Side-chain replacements in a nanobody against a cold-shock protein

The target was the cold-shock protein of Desulfonema ishimotonii.

Target sequence: MMIGRVKWFNKDKGYGFIETETYQHVFVHYTCIENGCGIQGLQENEQVMIDEIRRSVQGLQATQVRRVKMRA

Starting nanobody, numbered sequentially rather than by an antibody scheme: DVQLVESGGGLVQPGGSLRLSCAASESISSLIYMAWYRQGPGEQRELVAVIFSDRDTYYADSVKGRFTISRDNAKNMVYLLMSNLRPEDTAVYYCNRLDADPWGQGTQVTVSS

Predicted complex (target, then binder):
């Protein structure tokens, strides 16, 4: 479980990636975002909690991500 | 295991251009994303660019407008076109997925006057 920042997210296709506090890069699909409201997913530069990460042939992939409520 | 071989590096003057190539040992058409990283002397490895299967691209702020990532799935190749090179672009450049082991040997780019 770690904090990350969304570096890029394609709302039309529902995927992107997150940079962790340790500067690792983790792919995320909208289906892995808790309460993500479908394909709209995440905002660029949004802070998130990464609850689960899987290593695969594609690299690091987040399997559970939660939005962190932030003041503007 | 997919093996990736970087090439195309060299010595170039500031303002110059280079195109880096990444040859894959197996088909890359099934890979959702491919990326270029770089590591300067004494630095952490940093992400430079990502290309997704649908031509969606990401660039680090330090290279936006100067670098272009592309892929040719038929040739199992990924490219990084670097333009308007600066001394701070000096690094070993690596091709990979997002932070996947193992890493290749990379290709050295040196930008000096």
């Amino acid at each position: 479980m770690m904090i990350g920042r969304v570096k890029w997210f394609n709302k039309d296709k529902g995927y992107g990636f997150i940079e962790t506090e340790t500067y690792q890069h983790v792919f995320v699909h909208y289906t892995c975002i808790e309460n993500g409201c479908g394909i709209q997913g995440l905002q660029e530069n949004e802070q998130v909690m990464i609850d689960e990460i899987r290593r695969s042939v594609q690299g690091l992939q987040a399997t559970q991500v939660r939005r962190v409520k932030m003041r503007a | 295991d997919v093996q990736l071989v970087e090439s195309g590096g060299g010595l170039v003057q500031p303002g110059g251009s280079l195109r880096l190539s990444c040859a894959a040992s197996e088909s890359i058409s099934s890979l959702i994303y491919m990326a270029w990283y770089r590591q300067g002397p004494g630095e952490q490895r940093e992400l430079v660019a990502v290309i997704f299967s649908d031509r969606d691209t990401y660039y680090a702020d330090s290279v936006k407008g100067r670098f272009t990532i592309s892929r040719d799935n038929a040739k199992n190749m990924v490219y990084l076109l670097m333009s308007n090179l600066r001394p701070e672009d000096t690094a070993v450049y690596y091709c990979n997925r997002l932070d996947a082991d193992p890493w290749g040997q990379g290709t050295q780019v040196t930008v000096s006057s």

All structures and effects on binding were computed, not measured.

As a result of I32N/D54L/D101N in the first round, predicted affinity held. In the binder's CDR1, N32 kept a backbone hydrogen bond to target Q58 but lost the isoleucine's packing against target F27 and Q58. Salt bridges to target K13 and R55 disappeared with the two aspartates. New contacts, including a hydrogen bond from binder Y33 to target Q61, may have compensated. The starting design remained the baseline.

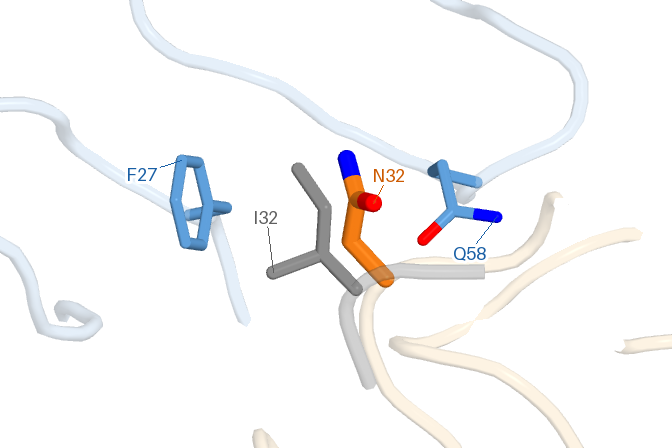
I32N beside target F27 and Q58, with the old side chain gray, the new one orange and target residues blue. The close-ups each come from a single predicted structure, whose polar contacts are dashed; the description keeps to bonds found in a majority of the models.

The predicted effect of L98D/D99W/D101E on affinity was severely detrimental. This CDR3 variant could not be placed reliably on the target. Binder L98 had rested against target F17 and H25, where a carboxylate would plausibly be costly to bury, although the three replacements were not tested separately.

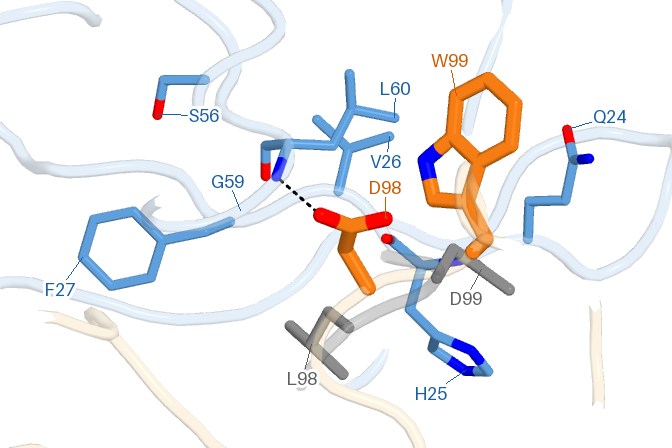
L98D and D99W near target H25, V26, F27 and L60.

The Y33F/D54G/D99G replacements spared modelled affinity. Binder F33 still lay against target F27 and Q58, without the tyrosine's hydrogen bond, while neither glycine made a lasting contact. The polar contacts of binder D54 and D99 thus seemed dispensable here. The baseline was unchanged.

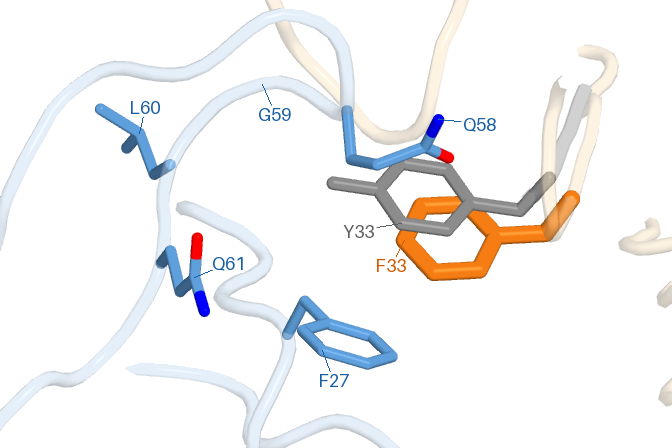
Y33F beside target F27, Q58 and Q61.

As a result of Y33W/D56S/Y58D, predicted affinity fell sharply. No dependable complex emerged. In the binder's CDR2, D56 had engaged target W8, N10 and K13, and Y58 had covered target K7, W8 and F17. Removing two partners of that tryptophan at once was one possible cause.

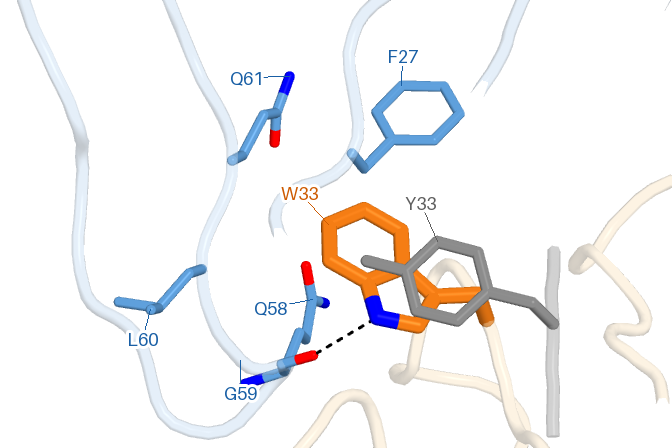
Y33W beside target F27, Q58 and Q61.

The computed effect of I32N/R97L/L98F on affinity was beneficial. Binder F98 retained the leucine's contacts with target F17 and H25 and its main-chain hydrogen bond with target L60, and also reached target V26 and F27. Binder L97 stayed against target Q58 but gave up the arginine's hydrogen bond to target V57, while N32 again shed the isoleucine's packing. A ring probably filled this aromatic patch better, though its contribution was not isolated. All three replacements entered the baseline.

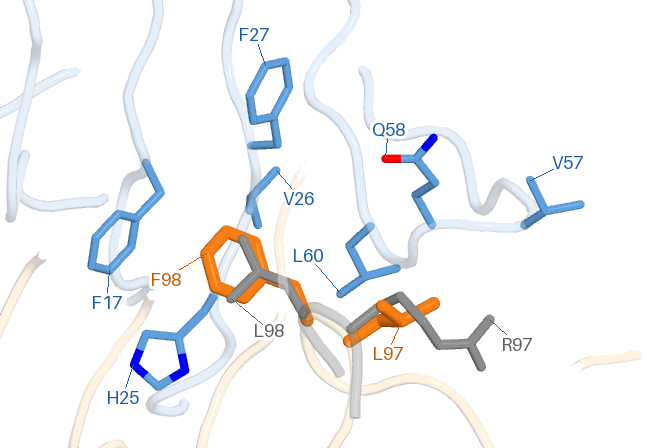
L98F and R97L among target F17, H25, V26, F27 and Q58.

The N32S replacement compromised predicted affinity. The backbone hydrogen bond to target Q58 was lost, and serine only grazed that residue. The asparagine side chain may have helped hold the binder's loop in position for bonding.

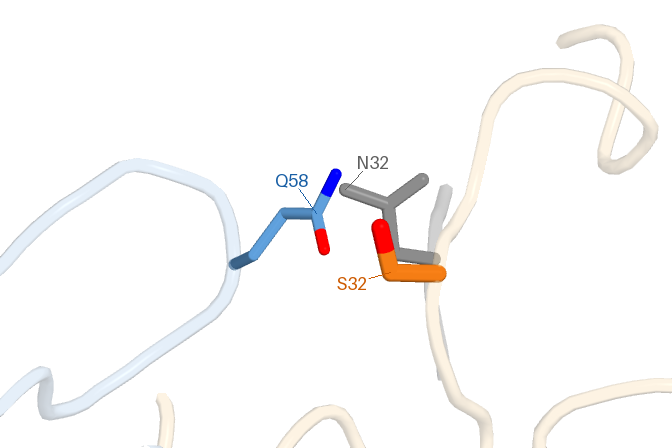
N32S beside target Q58.

As a result of S30M/L31I/D99L, expected affinity dropped steeply. The binding arrangement became uncertain. Binder L31 had leaned on target Q58, and D99 had contacted target Q24, H25 and R55. Because glycine had been tolerated at position 99, the leucine's hydrophobic bulk or the CDR1 changes seemed likelier causes than loss of the aspartate alone.

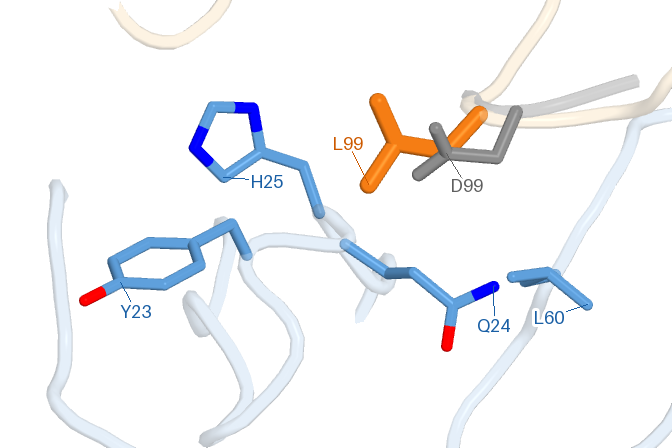
D99L near target Y23, Q24, H25 and L60.

The modelled effect of L31I/D56E/L97K on affinity was detrimental. Binder E56 still touched target W8 but lost the hydrogen bonds to target N10 and Y15 and the salt bridge to target K13, suggesting that side-chain length mattered as well as charge. Binder I31 largely withdrew from target Q58. New contacts from binder K97 to target V57 and from binder D54 to target Y15 apparently did not make up the difference.

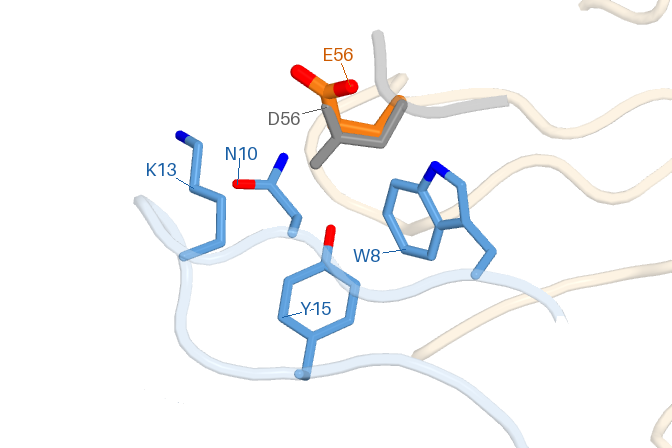
D56E among target W8, N10, K13 and Y15.

The S30L/L31F/D101N replacements boosted predicted affinity. Binder F31 settled against target V57, whereas the leucine had met target Q58. Binder N32 now lay against target F27, paired main chain to main chain with target Q58 and hydrogen-bonded to target Q61, while binder Y33 released target Q58. Binder positions 30 and 101 remained marginal, so the gain plausibly came from the rearranged CDR1 contacts. This variant became the baseline.

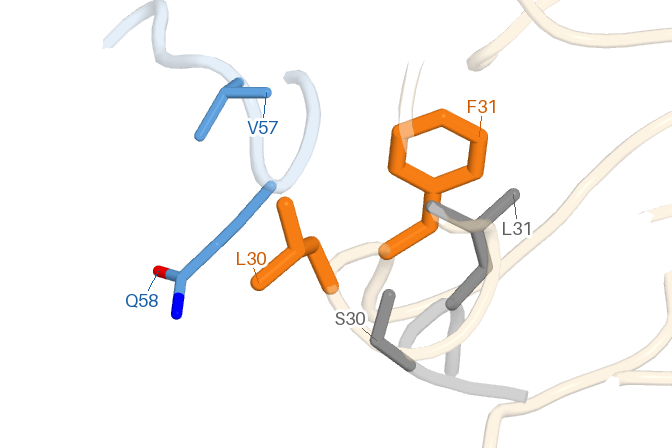
L31F and S30L beside target V57 and Q58.

As a result of Y33W/F52M/Y58W, computed affinity decreased greatly. Binder F52 had spanned target W8, Y15, F17 and F27, but methionine reached only Y15 and F17. Binder W58 lost target F17, and although W33 found contacts of its own, neighboring F31 and N32 surrendered much of what they had just gained. Poorer coverage of the target's rings probably contributed.

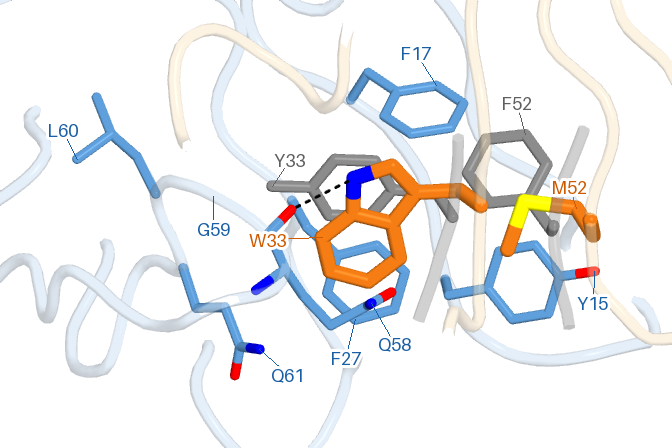
Y33W and F52M among target Y15, F17, F27, Q58 and Q61.

The predicted effect of F31Y/F52Y/D54S on affinity was strongly detrimental. The replacements added hydroxyls to two interface rings and removed the aspartate that had engaged target K13 and Y15. Without a trustworthy model of the complex, the contacts could not apportion the loss.

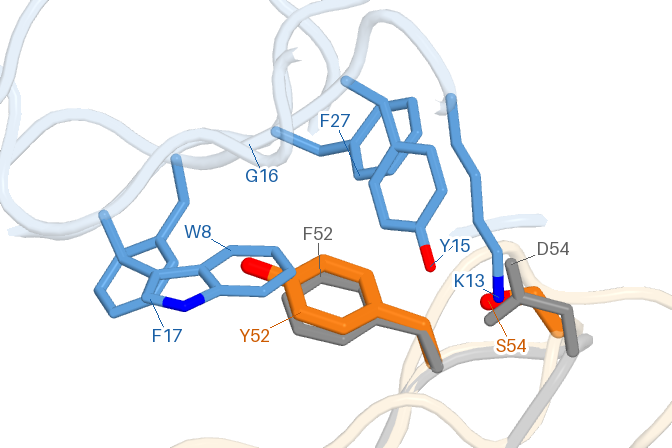
F52Y and D54S, laid onto the earlier design's pose, near target W8, K13, Y15, F17 and F27.

The F52Y replacement alone severely compromised modelled affinity. Tyrosine kept target W8, Y15 and F27 but lost target F17, and binder N32 lost its contacts with target F27, Q58 and Q61. The aromatic cluster apparently could not accommodate a hydroxyl without disturbing CDR1. This replacement could have sufficed to explain the preceding round.

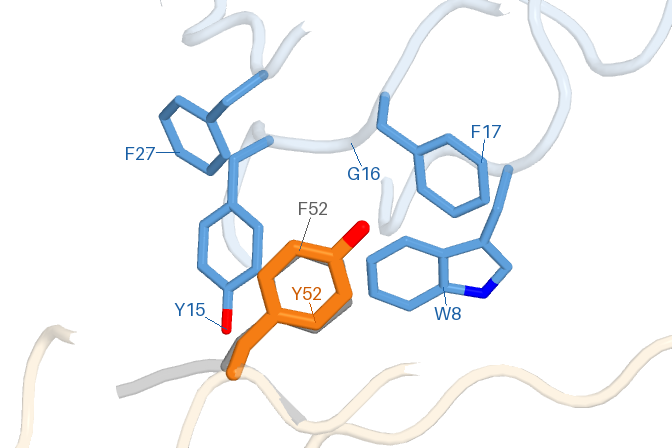
F52Y among target W8, Y15, F17 and F27.

As a result of M34L, predicted affinity increased. Neither side chain at this binder position touched the target consistently. Binder D56 gained packing against target Y15, while CDR3 lost contacts with target Q24, F27 and G59. These shifts did not explain the gain, though altered packing within the nanobody was a possibility. The replacement joined the baseline.

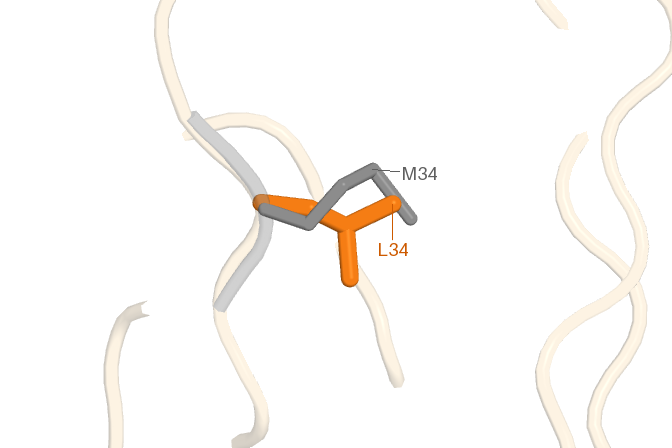
M34L in the binder, with no target residue close enough to be drawn.

The expected effect of D56R on affinity was highly detrimental. No reliable binding mode was found. The aspartate had hydrogen-bonded to target N10 and Y15 and paired with target K13. A long, positive arginine would probably both crowd this site and repel the lysine.

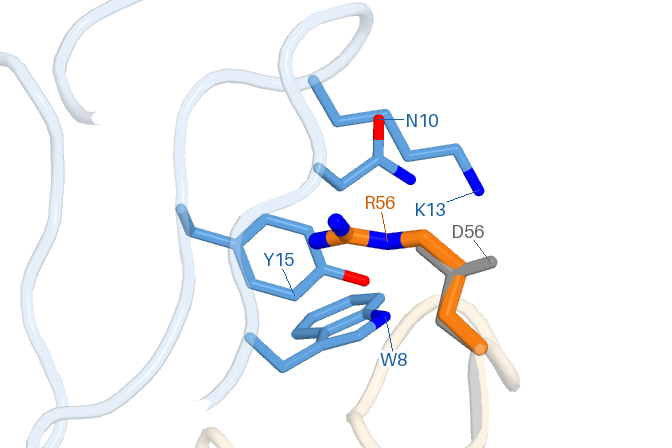
D56R, laid onto the earlier design's pose, near target W8, N10, K13 and Y15.

The V50Y/Y58I/A100S replacements greatly compromised predicted affinity. The nanobody's placement was again unresolved. Binder V50 and Y58 had both met target F17, and binder A100 had sat against target G59 and L60. Crowding at position 50 or loss of the flat ring at 58 could have been responsible.

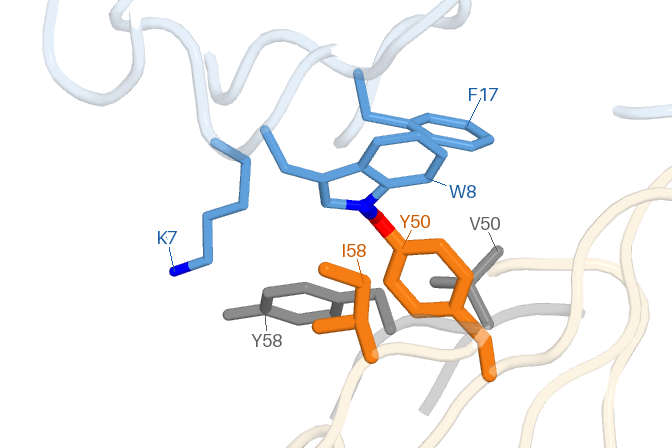
Y58I and V50Y beside target K7, W8 and F17.

As a result of N32W/T57I/F98Y, modelled affinity fell markedly. Binder W32 spread over target F27 and Q58 through Q61 but lacked the asparagine's hydrogen bond to Q61. Binder Y98 lost target F17 and V26, lying against target H25 and L60, while binder position 57 was peripheral throughout. A hydroxyl may again have displaced a ring from target F17, although the other replacements could have shared the cost.

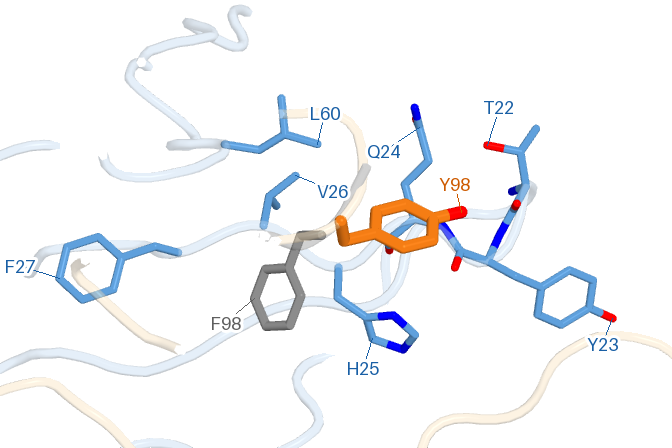
F98Y near target H25, V26, F27 and L60.

The computed effect of F52D on affinity was severely detrimental. Aspartate formed a salt bridge with target K13 and a hydrogen bond to target Y15, but packing against all four target rings vanished and the nanobody shifted. The polar bonds appeared to be a poor exchange for buried aromatic surface.

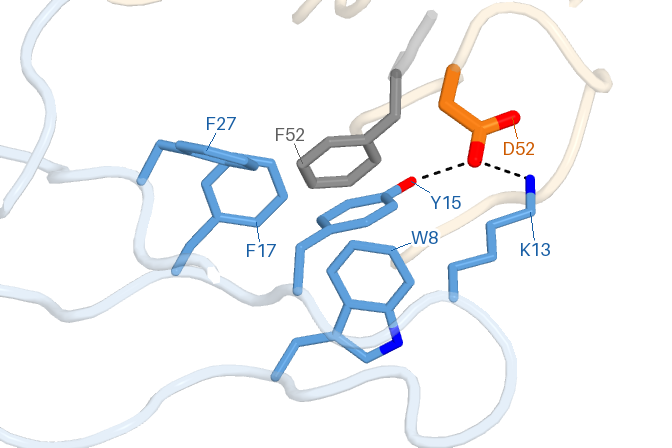
F52D among target W8, K13, Y15, F17 and F27.

The best design overall was the baseline reached with M34L. It carried S30L/L31F/I32N/M34L/R97L/L98F/D101N and was predicted to bind far better than the start, through a confidently modelled interface.

Final sequence: DVQLVESGGGLVQPGGSLRLSCAASESISLFNYLAWYRQGPGEQRELVAVIFSDRDTYYADSVKGRFTISRDNAKNMVYLLMSNLRPEDTAVYYCNLFDANPWGQGTQVTVSS

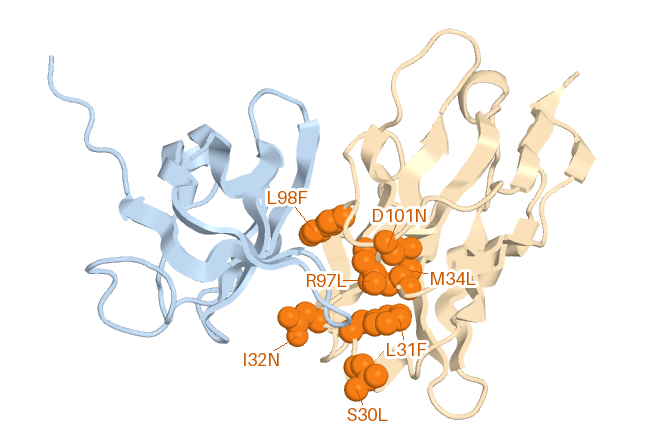
The whole final complex, with the target pale blue, the binder pale orange and side chains that differ from the start as orange spheres.

The predictions favored a binder that covered the target's exposed rings with nonpolar side chains. Binder F52 was central, touching target W8, Y15, F17 and F27, and binder L47, V50, Y58 and F98 joined it around target F17. At the polar edge, they favored a short acid at binder position 56, facing target N10, K13 and Y15. In CDR1, the preferred combination was F31 against target V57, N32 bonding to target Q58 and Q61, Y33 on target F27, and leucine at the noncontacting position 34. The acids at binder positions 54, 99 and 101 appeared less essential.

The predictions most clearly disfavored a hydroxyl or negative charge at binder position 52 and arginine at 56, with a smaller penalty for serine at 32. Lengthening the acid at 56, replacing Y58 or making position 98 polar also accompanied predicted losses, though only in combination with other replacements.